User: Which surface does this 65-residue minibinder cover on its target, UPF0758 protein CLI_3057 from Clostridium botulinum?

Target: MDNNFKIKDLPKNERPQERLIRYGAEVLSNSELLAVILRTGTKNQNIMMLASSLIKETGGLDQLFNQSIEELTKIKGIGVTKAVQILALSELSKRFKTYKSGNEYKINTPLDVSNLVMEDMKYLKQEKLKILILNTKNIVKYIRDVFIGTLNSSIVHPREIFCEAIKKNGASIIICHNHPSGDPTPSKEDINITLRLKECGKLIGIDLLDHIIIGENKYVSMKEKGTI

Starting binder: SFLKVIANIIEKTDEFEKQVGDDDDLSVPDEIKKMRAFLNEQASALDDDVERAIMKMIISRIFNR

Backbone model:
């Protein structure tokens, strides 16, 4: 018997899911909450014993949420599916600790922009220009692909950039483009385009907050460099 | 929304497991690569640009810890 029984073998009022429904989440232990989320155990451990083992072996819920997917999959009973689910829950938890809204993406620093677009842009084989359209609280409301191809001042028109922001009633914009080389160092044209769009934004009333250049896991912010 | 993105990731991991779960020859490193590719494909299919970007960001955080 030992530790190899299903949750169905418990009295109904002792099952974590029934306790959640009857008493609310506040009365459940961390192990019980984890069991509800992960749902199923293994042939050797029910989900309550697996959840307790996870917390014990990692040293606590906080430590569990700081593991890599590789580290989690080394834990007996944790495959890739459960590891991804645990780490998705970790991301949800961090969101509520860091971002009060929980449902929106707010830009506070250039790093926030890089985090949002890096995976989509770092391996692109052509230069692509994205525009982030922000509201007055610096929450990203829209992302648009505006241009594909080598950036230069004769091709990148302020009309093309600001048309989308005007259509969407944007308060401000951030532009992002990638360097296929993986080196985010700005060219002279990148600087010239940034300065021109900054001036146009001042006239139109839709400020250019930053220009982020994406390389391979690296970025350069024109704001951080003092260009704008 | 962010909550919707997390719920979608959890749902899609269950779908992945159903599609791949009977392949006993798949190594853990290869399964991780296939899960990452699957989730990124699901993210790319989202219509909302901001939700798509957020989902891709979260997937990266999950697999690049």
């Amino acid at each position: 018997m030992d530790n190899n029984f299903k949750i169905k073998d418990l009295p109904k009022n002792e099952r974590p899911q029934e306790r959640l429904i009857r008493y609310g989440a506040e009365v459940l232990s961390n192990s019980e909450l984890l069991a509800v989320i992960l749902r199923t155990g293994t042939k050797n451990q029910n989900i309550m014993m697996l959840a307790s083992s996870l917390i014990k072996e990692t040293g606590g819920l906080d430590q569990l949420f700081n593991q890599s997917i590789e580290e989690l999959t080394k834990i007996k009973g944790i495959g890739v599916t459960k590891a991804v689910q645990i780490l998705a829950l970790s991301e949800l938890s961090k969101r509520f600790k860091t971002y009060k809204s929980g449902n929106e993406y707010k830009i506070n620093t250039p790093l926030d922009v890089s985090n949002l677009v890096m995976e989509d842009m770092k391996y692109l084989k052509q230069e692509k220009l994205k525009i982030l359209i922000l509201n007055t609280k610096n929450i990203v409301k829209y992302i648009r692909d505006v241009f594909i191809g080598t950036l230069n001042s004769s091709i990148v028109h302020p009309r093309e950039i600001f048309c989308e922001a005007i259509k969407k009633n944007g308060a401000s914009i951030i532009i992002c483009h990638n360097h296929p080389s993986g080196d985010p160092t700005p060219s002279k044209e990148d600087i010239n385009i940034t300065l021109r769009l900054k001036e146009c934004g001042k006239l139109i009333g839709i400020d250019l907050l930053d220009h982020i250049i994406i390389g391979e896991n690296k970025y350069v912010s024109m704001k951080e460099k003092g260009t704008i | 929304s962010f909550l919707k993105v997390i719920a979608n990731i959890i749902e899609k991991t269950d779908e992945f497991e159903k599609q791949v779960g009977d392949d006993d020859d798949l190594s853990v490193p290869d399964e991780i690569k296939k899960m990452r590719a699957f989730l990124n494909e699901q993210a790319s299919a989202l219509d909302d640009d901001v939700e798509r970007a957020i989902m891709k960001m979260i997937i990266s955080r999950i697999f690049n810890r």

Reply: Its three helices cover a mostly helical surface, where the target's nonpolar Ile69, Val80, Val84, Ala88 and Leu92 lie among charged residues such as Glu70 and Glu91. The third helix also reaches a target strand around Ile143. All structures are computed, and each mutation's effect is inferred from the predicted interface rather than measured.

User: Binder Phe2, in the first helix, rests against target Leu92, Arg95 and their neighbors. In the third, Ser60 hydrogen-bonds to target Glu119, and Ile62 touches target Val84, Leu87 and Ala88. Would Phe2→Gln + Ser60→Lys + Ile62→Tyr be a step backward?

Reply: Yes, predicted binding worsens greatly, so the starting design remains the incumbent. The mutant's placement is too uncertain to read contacts from. Disturbed nonpolar packing is plausible, but no single mutation can be blamed.

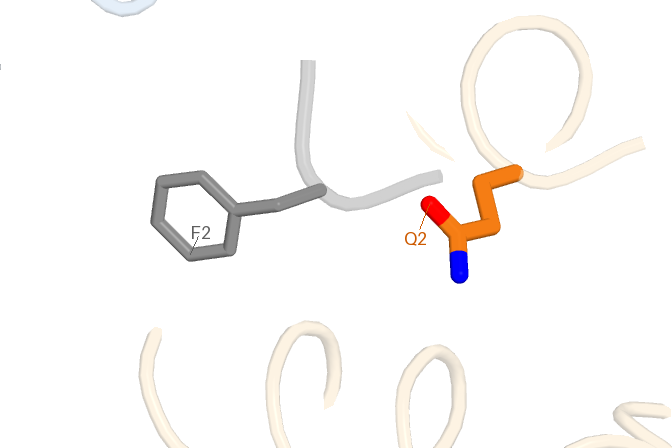
Phe2→Gln with the old binder overlaid on the new pose, the old side chain gray and the new orange; target residues, blue in other close-ups, are too distant to draw. Throughout, dashed lines are the polar contacts of just the one model drawn; a bond that most other predictions lack is treated as absent in the text.

User: Binder Ile9, in the first helix, grazes target Val84 and Ala88, while Met35, in the second, meets target Val80 and Thr81. Does Phe2→Gln + Ile9→Met + Met35→Trp compromise binding?

Reply: Yes, severely, according to the prediction, and no reliable pose emerges. The recurring loss of binder Phe2 is suspect, though a bulky tryptophan could also crowd the interface.

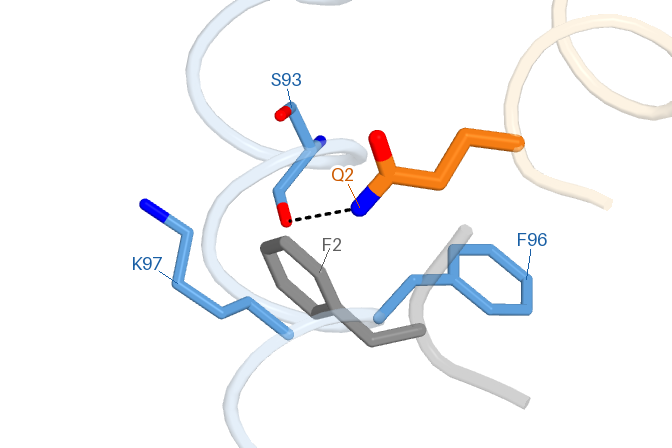
Phe2→Gln with the old binder overlaid on the new pose, showing target Ser93, Phe96 and Lys97.

User: In the binder's second helix, Ile32 touches target Ile69, Glu70 and Val80, and Arg36 forms a salt bridge with target Glu119. In the third, Lys56 pairs with target Asp120. Does Ile32→Val + Arg36→Asn + Lys56→Asn cost us anything?

Reply: Yes, much of the predicted binding is lost, and the mutant cannot be placed with confidence. Removing positive charges opposite acidic residues may contribute, as may shortening a nonpolar side chain.

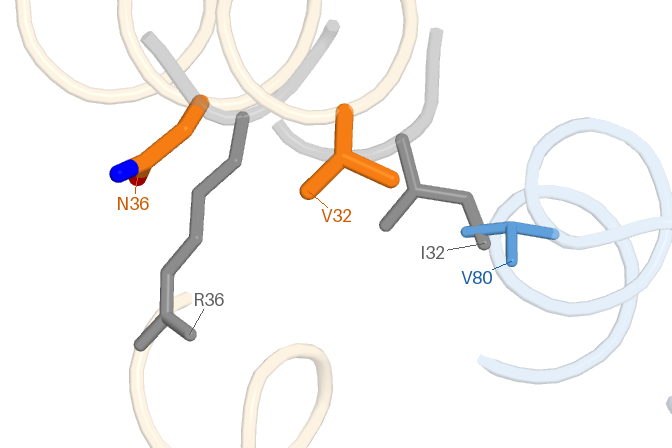
Ile32→Val + Arg36→Asn with the old binder overlaid on the new pose, showing target Val80.

User: Binder Ile10, in the first helix, lies against target Gln85. With Ile10→Phe, does the binder become less sticky?

Reply: No, it is predicted to become far stickier, and this mutant is the new incumbent. The ring keeps the contact with target Gln85 and reaches target Ile37 and Leu89, probably filling nonpolar space that isoleucine leaves open. The backbone of binder Phe2 and Leu3 also gains hydrogen bonds to target Asn103.

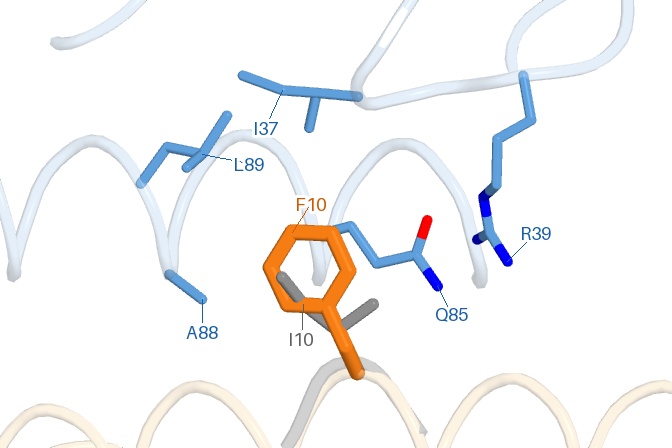
Ile10→Phe among target Ile37, Arg39, Gln85, Ala88 and Leu89.

User: Binder Phe38, in the second helix, has no lasting target contact, while Arg61, in the third, forms a salt bridge with target Glu91. Would Phe38→Tyr + Arg61→Asn be a step backward?

Reply: No, it is a predicted step forward, and both mutations join the incumbent. Binder Asn61 hydrogen-bonds to target Glu91, while Tyr38 still lacks a steady partner. A neutral amide may suffice because binder Arg65 already pairs with that glutamate, but either mutation could account for the gain.

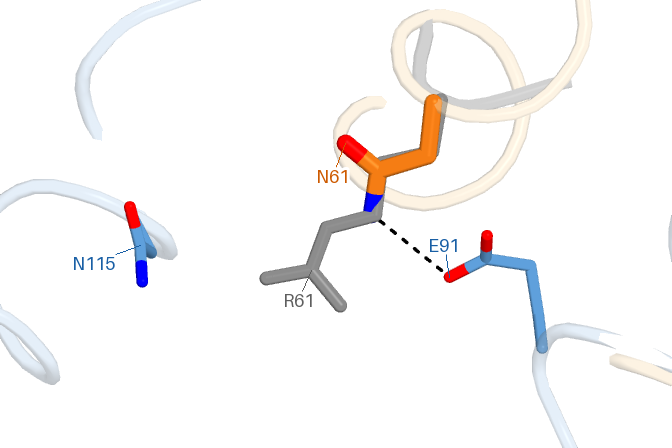
Arg61→Asn beside target Glu91 and Asn115.

User: Binder Thr13, in the first helix, touches target Val84 and hydrogen-bonds to target Gln85. Asp49, in the third, bonds to the backbone of target Ile143 and pairs with target Arg144. Does Thr13→Ala + Ile32→Lys + Asp49→Ser compromise binding relative to the incumbent?

Reply: Yes, modelled binding weakens, so the incumbent stays. Binder Ala13 loses the hydrogen bond and only brushes the target. Binder Lys32 trades contact with target Val80 for a salt bridge to target Glu70, and Ser49 keeps the backbone bond without the charge pair. The losses may outweigh the new bridge.

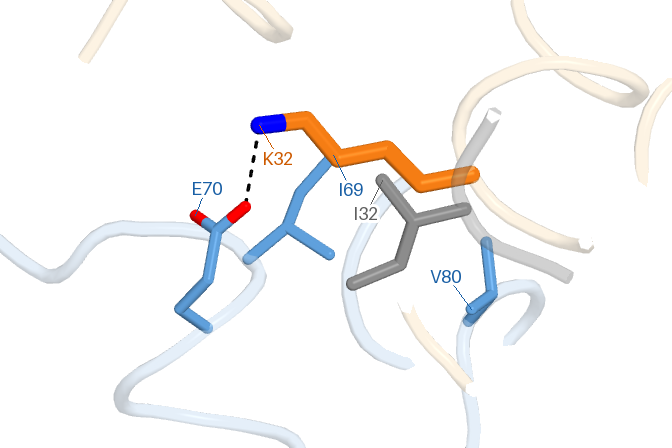
Ile32→Lys near target Ile69, Glu70 and Val80.

User: Along the binder's second helix, Val28 touches target Thr73, Glu31 touches target Val80, and Lys33 has no regular partner. Does Val28→Ile + Glu31→Lys + Lys33→Arg cost any binding?

Reply: No, predicted binding holds about level, and the incumbent is kept. Binder Ile28 and Lys31 meet the same partners, and Arg33 finds none. Lysine's hydrocarbon stem may stand in for glutamate's despite the reversed charge.

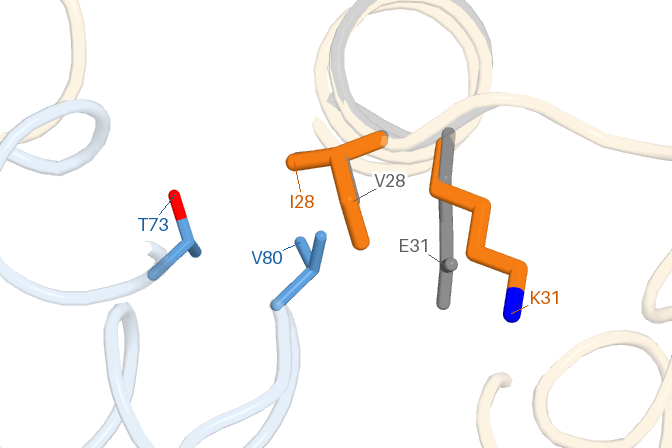
Val28→Ile + Glu31→Lys beside target Thr73 and Val80.

User: Binder Ile54, in the third helix, leans on target Tyr105. With Val28→Ile + Ile54→Met, is the binder less sticky?

Reply: No, it is expected to be about equally sticky, and neither mutation is kept. Binder Ile28 now also reaches target Val80, and Met54 stays on target Tyr105. Binder Leu3 and Ile6 lose touch with target Leu92, so gains and losses may cancel.

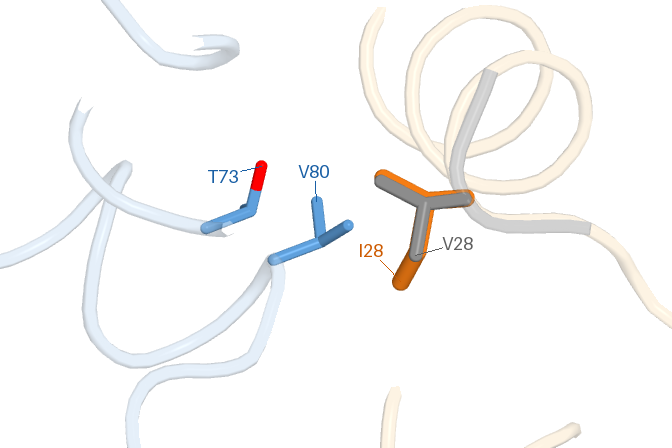
Val28→Ile with target Thr73 and Val80.

User: Binder Met35 still lies against target Val80 and Thr81. Would Met35→Leu set the binder back?

Reply: No, the prediction is more like standing still, so methionine stays. Leucine keeps target Thr81 and exchanges target Val80 for Val84, suggesting that either medium-sized nonpolar side chain suits this patch.

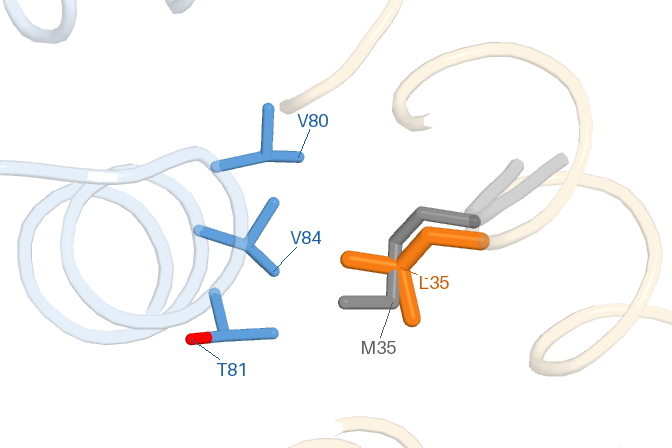
Met35→Leu near target Val80, Thr81 and Val84.

User: Binder Phe10 sits among target Ile37, Gln85 and Leu89. Does Phe10→Tyr compromise binding?

Reply: No, computed binding roughly matches the incumbent, which keeps phenylalanine. Tyrosine touches target Ala88 instead of Leu89 and hydrogen-bonds to the backbone of target Gln85. The ring seems to matter most, with no net benefit from the hydroxyl.

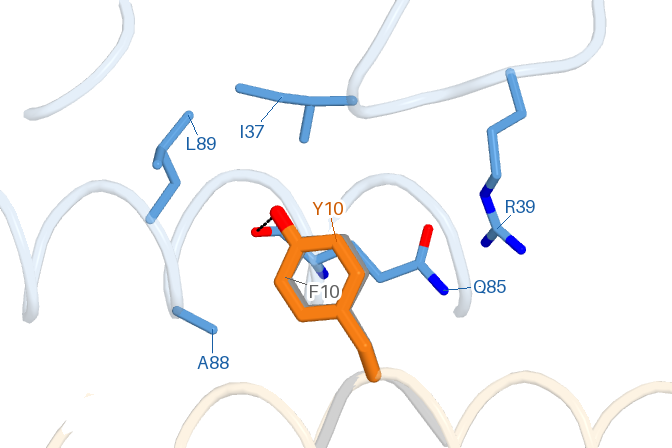
Phe10→Tyr among target Ile37, Arg39, Gln85, Ala88 and Leu89.

User: Ser1, at the binder's tip, hydrogen-bonds to target Asn103, and Ile6, in the first helix, touches target Ala88 and Leu92. Does Ser1→Gln + Ile6→Leu cost us anything?

Reply: Yes, predicted binding drops. Binder Gln1 bonds through its backbone to target Asn103 and reaches the backbone of target Tyr105 and Val140, while Leu6 keeps isoleucine's partners. However, binder Met35 loses target Thr81, and binder Val50 loses target Val140. The new bonds may come at the expense of packing.

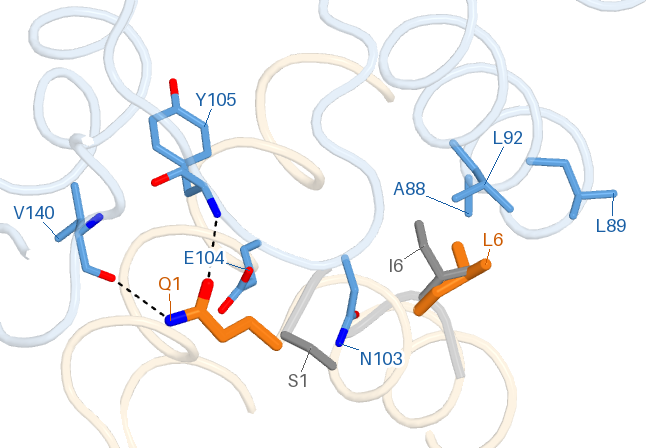
Ser1→Gln + Ile6→Leu with target residues including Ala88, Leu92, Asn103, Tyr105 and Val140.

User: Binder Lys18, in the first helix, has no consistent target contact. Ile32 still meets target Ile69, Glu70 and Val80, and Asp49 meets target Ile143 and Arg144. Does Lys18→Glu + Ile32→Lys + Asp49→Ser make the binder less sticky?

Reply: No, it is predicted to be stickier and becomes the incumbent. Binder Lys32 again pairs with target Glu70, Ser49 holds the backbone of target Ile143, and Arg65 gains a bond to the backbone of target Gln67. The earlier mutant with Lys32 and Ser49 fares worse, which suggests that keeping binder Thr13, adding Glu18, or both makes the difference. Glu18 has no steady contact to explain a benefit.

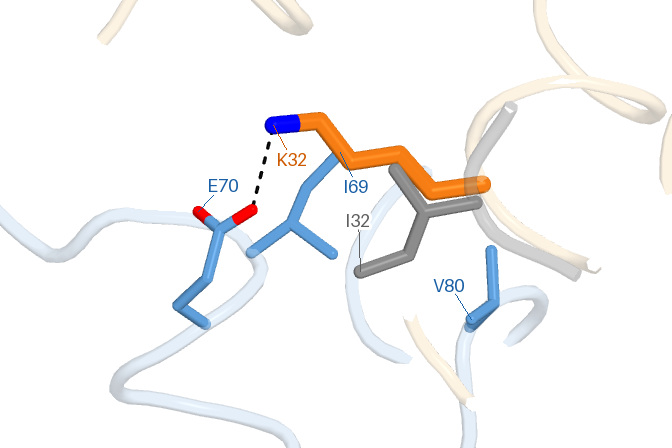
Ile32→Lys beside target Ile69, Glu70 and Val80.

User: Binder Phe2 now touches target Leu92, Arg95 and Asn103, Met35 covers target Val80 and Thr81, and Lys56 pairs with target Asp120. Would Phe2→Thr + Met35→Val + Lys56→Ile be a step backward?

Reply: Yes, predicted binding worsens sharply, leaving no trustworthy pose. Losing the ring, shortening the methionine or removing the charge could each contribute.

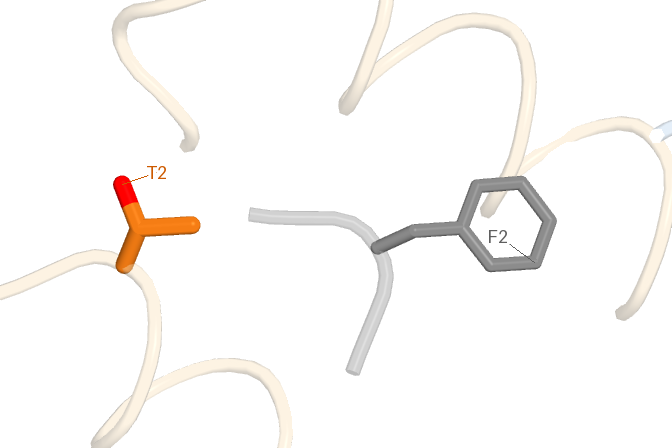
Phe2→Thr with the old binder overlaid on the new pose and no target residue near enough to draw.

User: Binder Glu31 rests on target Val80. Does Glu31→Gln compromise binding?

Reply: Yes, modelled binding is weaker, so glutamate stays. Glutamine still touches target Val80, and the contacts do not explain the decline. Nor is a negative charge clearly required, since lysine is tolerated here in an earlier combination.

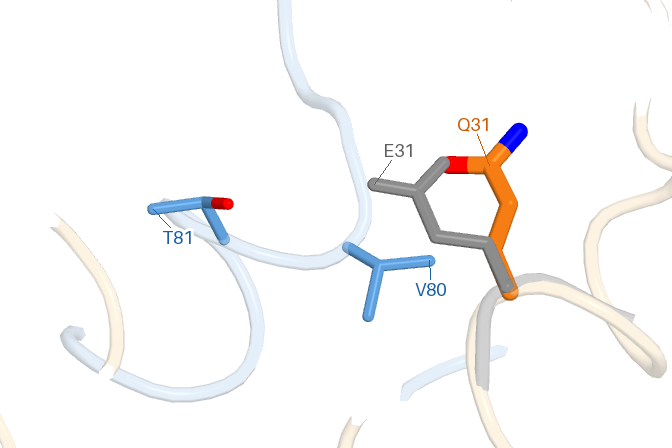
Glu31→Gln near target Val80 and Thr81.

User: Which design is best overall, and what does this target want from a binder?

Reply: The best carries Ile10→Phe + Lys18→Glu + Ile32→Lys + Phe38→Tyr + Asp49→Ser + Arg61→Asn. Its interface is confidently modelled, and its predicted binding is far better than the starting design's.

Final binder: SFLKVIANIFEKTDEFEEQVGDDDDLSVPDEKKKMRAYLNEQASALDDSVERAIMKMIISNIFNR

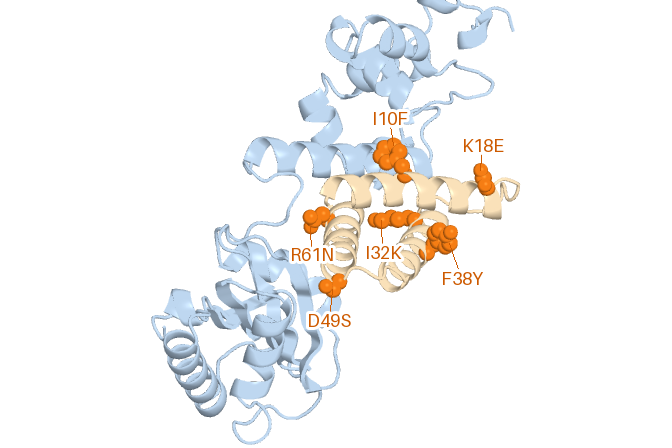
The final complex, with the target pale blue, the binder pale orange and side chains that differ from the start as orange spheres.

Most clearly, the predictions favor an aromatic ring at binder position 10, against target Ile37 and Gln85. Binder Phe2, Leu3, Ile6, Ile62 and Phe63 supply further nonpolar packing, with methionine or leucine at position 35.

Around that packing, the favored design matches polar groups. Binder Thr13 and Asn61 hydrogen-bond to target Gln85 and Glu91, while binder Asp14, Lys32, Lys56 and Arg65 pair with target Arg39, Glu70, Asp120 and Glu91, respectively. None of these is tested alone.

The predictions argue against glutamine at binder position 31 and for caution in replacing binder Phe2 or Lys56: every mutant with a large predicted loss changes at least one of those two, though always alongside other mutations. Extra hydrogen bonds bring no assured gain, so preserve the packing when adding them.